Scientist: The target is a glutathione S-transferase from Isoptericola: MPTIWHLTDPDTWTQAQVRGVFSESTRGASIEQVGFLHGSYADQLALVTSFVYGDVTGPMVALGIDPVLLLARGLEVREEPGDPDDRTHFPHVHGGDLPLDVITKVIPVTVTDGVLGGWALSRGPGD

The starting binder is a nanobody, numbered sequentially: EVQLVESGGGVVQPGGSLRLSCVASRITSRLYLMAWYRQTPGNQRDWLATINSADITKYADSVKGRFTVSRDNAKNTVYLQMNSLRPEDTALYYCRDFVYQYWGQGTLVTVSS

The two are predicted to dock like this:
Amino acid sequence: MPTIWHLTDPDTWTQAQVRGVFSESTRGASIEQVGFLHGSYADQLALVTSFVYGDVTGPMVALGIDPVLLLARGLEVREEPGDPDDRTHFPHVHGGDLPLDVITKVIPVTVTDGVLGGWALSRGPGD
Amino acid sequence: EVQLVESGGGVVQPGGSLRLSCVASRITSRLYLMAWYRQTPGNQRDWLATINSADITKYADSVKGRFTVSRDNAKNTVYLQMNSLRPEDTALYYCRDFVYQYWGQGTLVTVSS
């Protein structure tokens, strides 16, 4: 099962570590408000960055989520359409906020006007 | 919970113009990725236009040059300006939010003489 990646800002990740859970779905919308966490596979992260971080320039954090640990904690991964043409399916995490122990990778990245930098496409399934 | 409400539909003659609005209520953050679709009876919803968080727009070939999508973040509103309307543009028009994955209920546009 490939790693599920989630792009977030450093302050959100810092606050999650203080609280002991990760509760943001994207751009200040909570998992509770949205009903799921927006996730992506490694080769989708640049596309997601252009969709929802097009106005952003600055450091960000890519969180790597272990789908085996998600299932063990009672959360569910659903492959759902997330692009305008409904041709691309993204891993959405349903079932509530994420316990921090399902987040097994933390990679600093950069965004420059919605373009993801510091991200290697080879971080896919063998990552 | 996000609610999307389309408005501005109506009856217009061929060659006319309409501006549709999509108002997002109860959103505390910006509208980041939004799109317009239309649907005729018995058919799938067709994608028309997208606007992202940097105001970069994309259009389906069928509407390119005639339709323009725009955003007013202060009003939590996305617009679709439709010019040079044709009878085949008659449809129920929807907006869609990609953060919450909600659809509006639609606004009807009828292009007839």

Where does it sit?

Colleague: Its CDR1 meets target R27 and F51, CDR2 lies along S50 to D55, and CDR3 reaches T26, Q33 to H38 and the loop around P84, which the framework also touches. Structures and outcomes alike are computed predictions, with no assay behind them.

Scientist: What does the replacement Y32V in CDR1 do?

Colleague: It is expected to make little difference. Valine keeps tyrosine's contact with target R27 and adds V52, so the ring seems dispensable. The parent sequence stays.

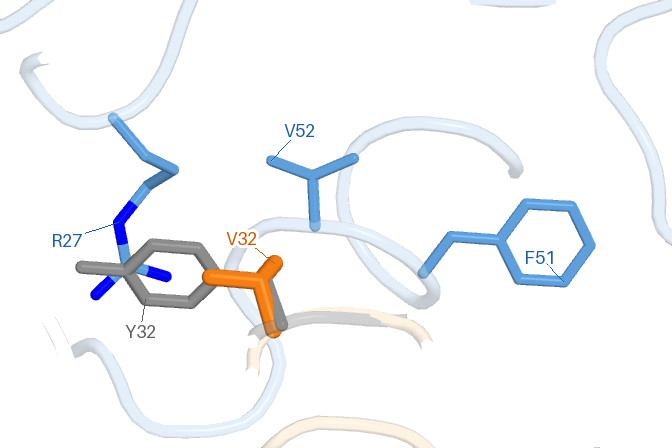
Y32V near target R27, F51 and V52, with the old side chain gray, the new one orange and target residues blue. Throughout, dashed lines are the polar contacts of just the one model drawn; some don't hold up in repeat predictions, and the text doesn't count them.

Scientist: And N52L and S53M in CDR2, with F98M and Y100M in CDR3?

Colleague: That step is expected to hurt badly, leaving no reliable placement. It removes side chains that hydrogen-bond to the backbone of target S50 and G54, plus two packing rings. Any could matter.

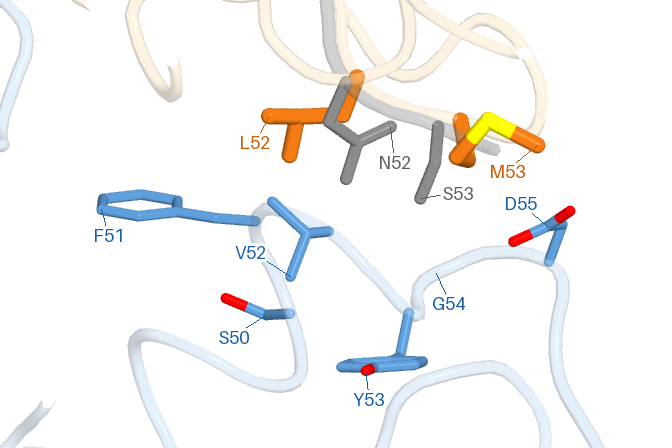
N52L and S53M overlaid on the earlier pose, beside target S50 to D55.

Scientist: What about A54G in CDR2 with F98W?

Colleague: These are expected to help, and both enter the parent sequence. Tryptophan keeps phenylalanine's packing on target G82 to P84 and hydrogen-bonds to the G82 backbone, plausibly through its ring NH. Glycine only grazes target G54 and D55, though its contribution can't be separated.

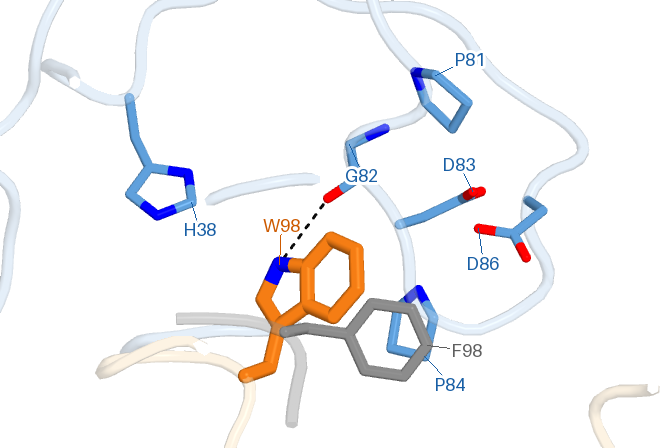
F98W beside target H38 and P81 to P84.

Scientist: Y100P?

Colleague: Proline is expected to hurt, so tyrosine stays. Contact with target A29 survives and V34 is added, so contacts don't explain it. Proline may constrain CDR3 awkwardly.

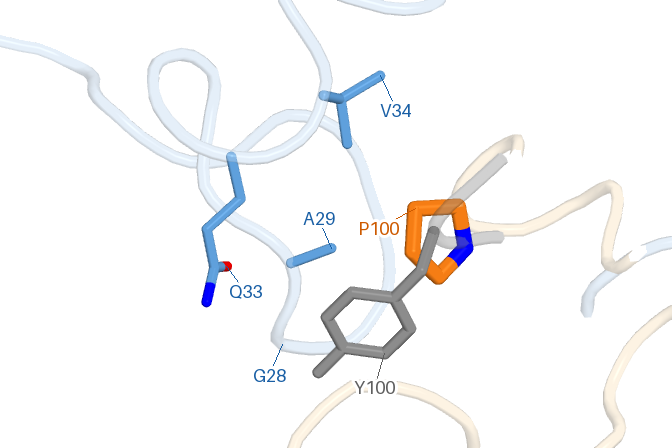
Y100P near target A29, Q33 and V34.

Scientist: G54N with W98K?

Colleague: The pair is expected to hurt. Asparagine rests on target G54, while lysine keeps the G82 hydrogen bond and forms a salt bridge with D83. But the pose shifts, and binder L33, Y37 and T50 lose target P84, perhaps outweighing the new charge pair.

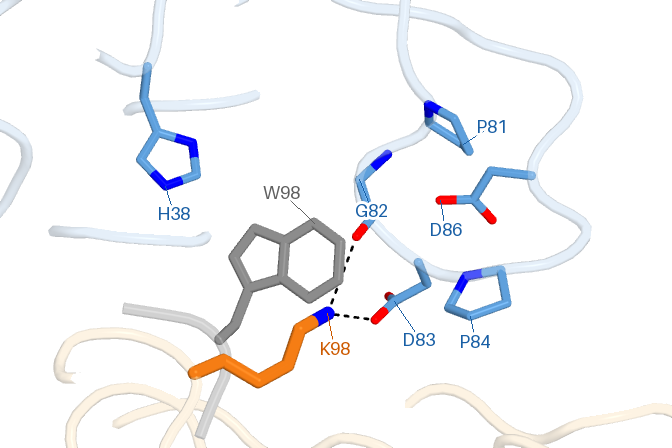
W98K beside target G82, D83 and P84.

Scientist: S29I and L31I in CDR1?

Colleague: This step is expected to help, and both are kept. Position 29 still has no steady contact, but I31 packs on target R27, which L31 did not. Binder R30 pairs with target D55, though it also nears the like-charged R27. The loop may be settling differently.

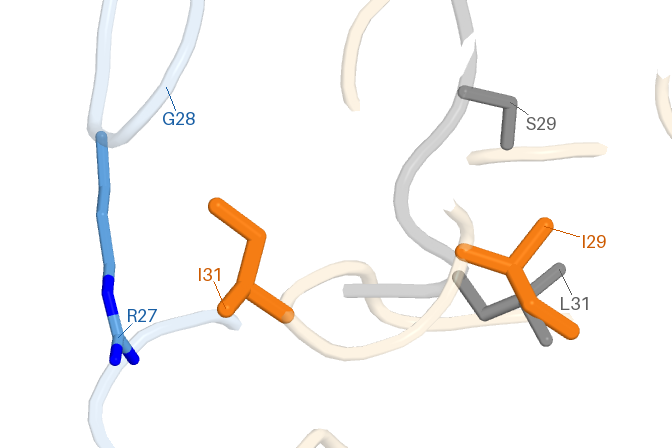
S29I and L31I near target R27 and G28, with the old binder overlaid on the new pose.

Scientist: N52T with W98Q?

Colleague: They are expected to hurt severely, with no dependable pose. In the current parent sequence, W98 nestles against target T26, H38, V48, F51 and V52, a largely nonpolar patch that glutamine probably fills poorly. Threonine may also miss asparagine's hydrogen bond to target S50.

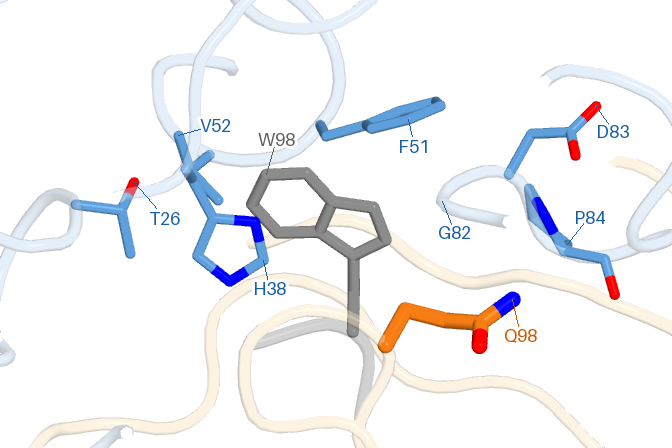
W98Q overlaid on the earlier pose, near target H38, F51 and V52.

Scientist: T28D in CDR1?

Colleague: Here it is expected to hurt. Neither residue steadily touches the target, but binder R30 leaves target R27 and loses its salt bridge with D55, suggesting an indirect effect.

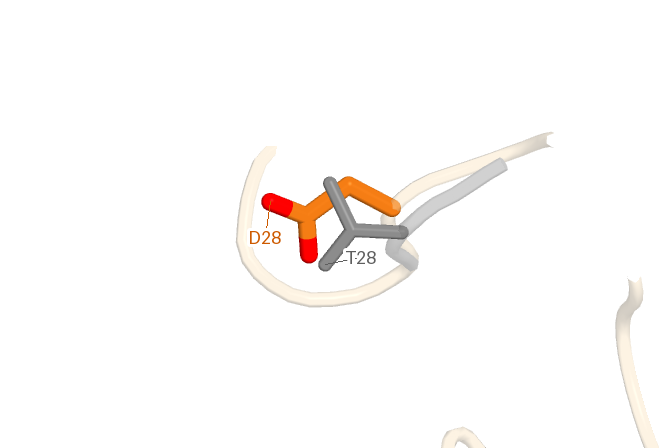
T28D, with no target residue close enough to draw.

Scientist: I31L, N52G, R96D and Y100D together?

Colleague: That combination is expected to hurt greatly, and its placement is uncertain. It removes the side chains meeting target S50 and Q33, and swaps a CDR3 arginine near target D86 for a potentially repelling acid. Blame can't be assigned.

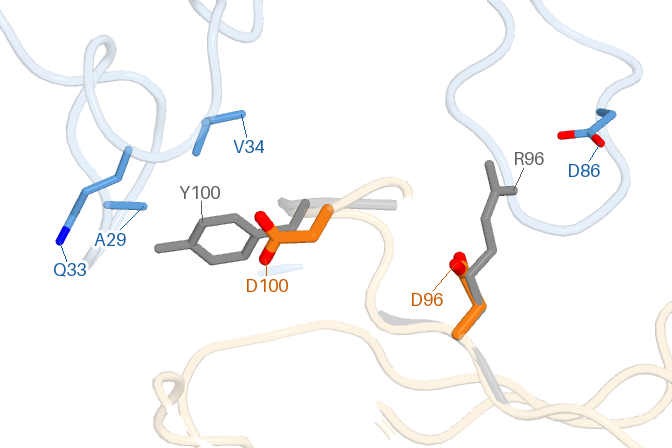
R96D and Y100D overlaid on the earlier pose, near target A29, Q33, V34 and D86.

Scientist: R30K with S53F?

Colleague: Together they are expected to hurt. Lysine loses arginine's salt bridge with target D55. Phenylalanine leans on D55 but lacks the hydroxyl for serine's hydrogen bonds to it and target G54. Either polar loss could be responsible.

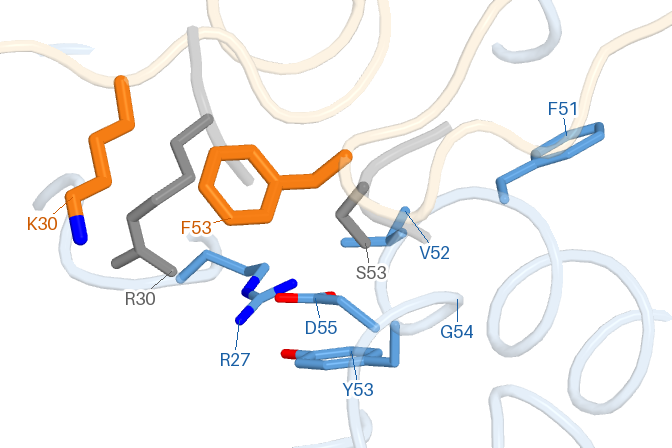
R30K and S53F near target R27 and F51 to D55.

Scientist: I31L, G54A, W98F and V99D?

Colleague: This set is expected to hurt a lot, giving no trustworthy pose. It undoes three retained replacements and puts a charge where CDR3's valine packs on target T26, which may be costly to bury.

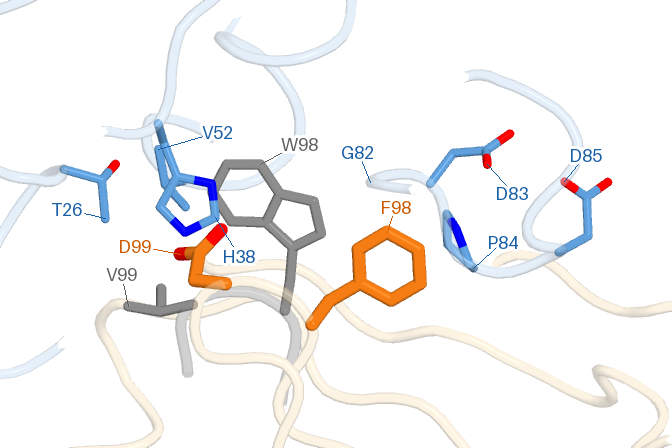
W98F and V99D overlaid on the earlier pose, near target T26, H38 and V52.

Scientist: And just I31L with W98F?

Colleague: Those two alone are expected to hurt badly. Leucine still touches target R27, but phenylalanine lies on G82 to P84, without tryptophan's nonpolar patch or hydrogen bond. That points toward position 98, without isolating it.

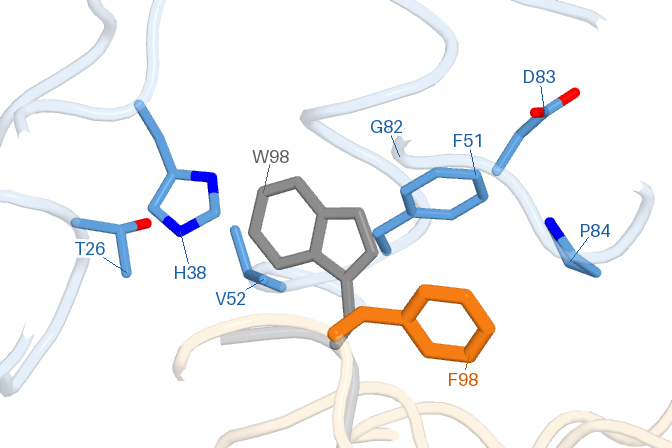
W98F among target H38, F51, V52 and G82 to P84.

Scientist: Y32D and V99T, with D55G and I56K in CDR2?

Colleague: The four are expected to help and join the parent sequence. Threonine, shaped like valine, preserves the packing on target T26 and backbone hydrogen bond to H38. Position 32 remains peripheral, and binder 55 and 56 make no steady contact. Binder S53 gains a backbone bond to target F51 and packs on V52, so CDR2 may sit more snugly.

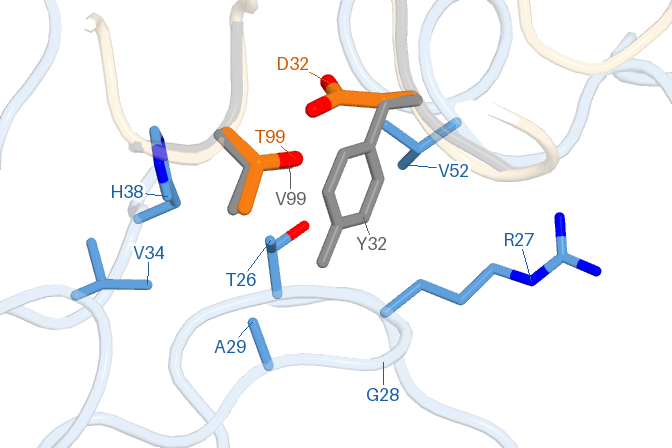
Y32D and V99T near target T26, R27, H38 and V52.

Scientist: L33Q in CDR1 with Y100F?

Colleague: Little change is expected, and neither is adopted. Glutamine keeps target F51 but loses P84. Phenylalanine retains target Q33 and V34 and adds A29, suggesting tyrosine's hydroxyl is optional.

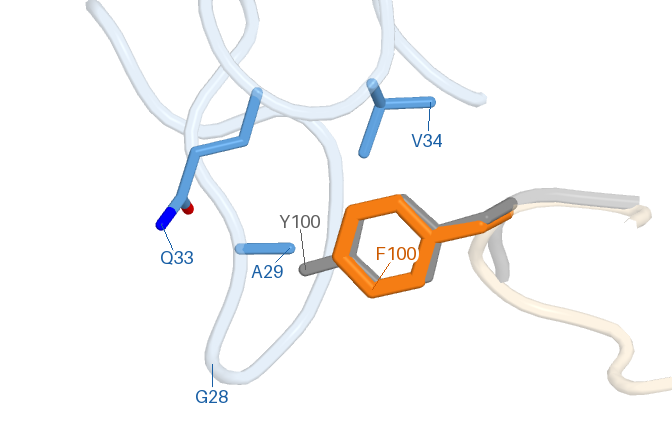
Y100F beside target A29, Q33 and V34.

Scientist: D32S with S53G?

Colleague: This pair is expected to hurt sharply. Position 32 gives up only faint contacts, whereas glycine loses serine's hydrogen bonds to target F51, V52, G54 and D55. Binder W98 also loses target V48 and F51. The missing S53 seems the likelier cause.

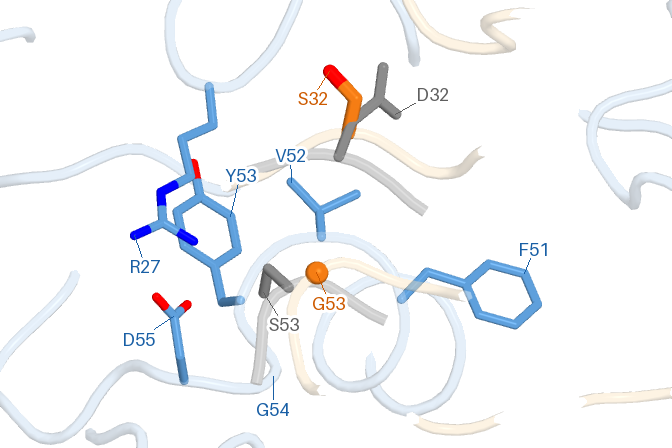
D32S and S53G near target R27 and F51 to D55.

Scientist: What does T28D do in the current parent sequence?

Colleague: Now it is expected to help, and it stays. It still makes no steady contact, but binder R30 moves away from target R27, perhaps easing repulsion. Binder S53 loses its bond to target D55 and gains another to the F51 backbone. Contacts don't fully explain the reversal, which apparently depends on the surrounding sequence.

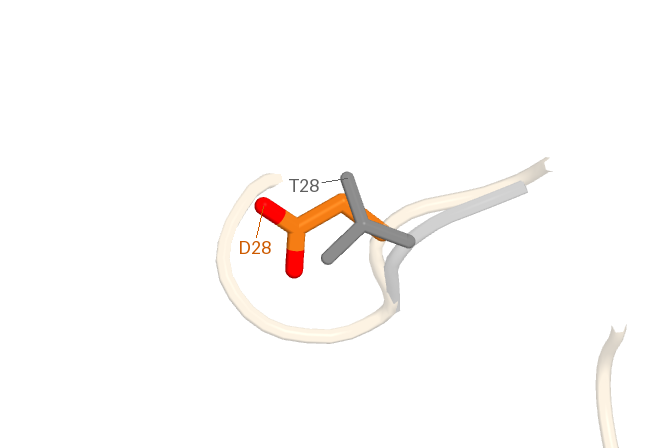
T28D, without any target residue near enough to show.

Scientist: Which design comes out best?

Colleague: This one, predicted to be far better than the start, with a confidently modelled interface: EVQLVESGGGVVQPGGSLRLSCVASRIDIRIDLMAWYRQTPGNQRDWLATINSGGKTKYADSVKGRFTVSRDNAKNTVYLQMNSLRPEDTALYYCRDWTYQYWGQGTLVTVSS

It carries T28D, S29I, L31I, Y32D, A54G, D55G, I56K, F98W and V99T.

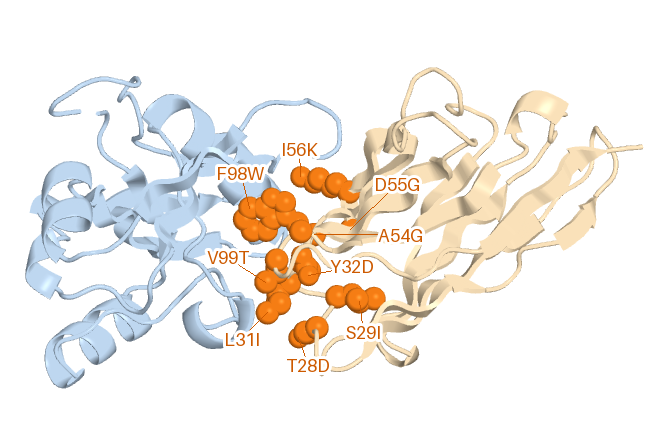
The final complex, with the target pale blue, the binder pale orange and changed side chains as orange spheres.

Scientist: So what does this target want?

Colleague: The predictions favor tryptophan at binder 98, covering the patch around target F51 and V52 while bonding to the G82 backbone. They favor small polar side chains, N52 and S53, along the backbone of target S50 to G54, and isoleucine at 31 against target R27. Position 99 suits valine or threonine by target T26, and 100 an aromatic ring by Q33 and V34. Binder L33, Y37, W47 and T50 surround target P84, while K58 pairs with D85.

Avoid proline at 100 and, though the evidence comes from combined replacements, smaller residues at 98 or glycine or bulk at 52 and 53. Position 32 appears tolerant, and aspartate at 28 needs judging in context.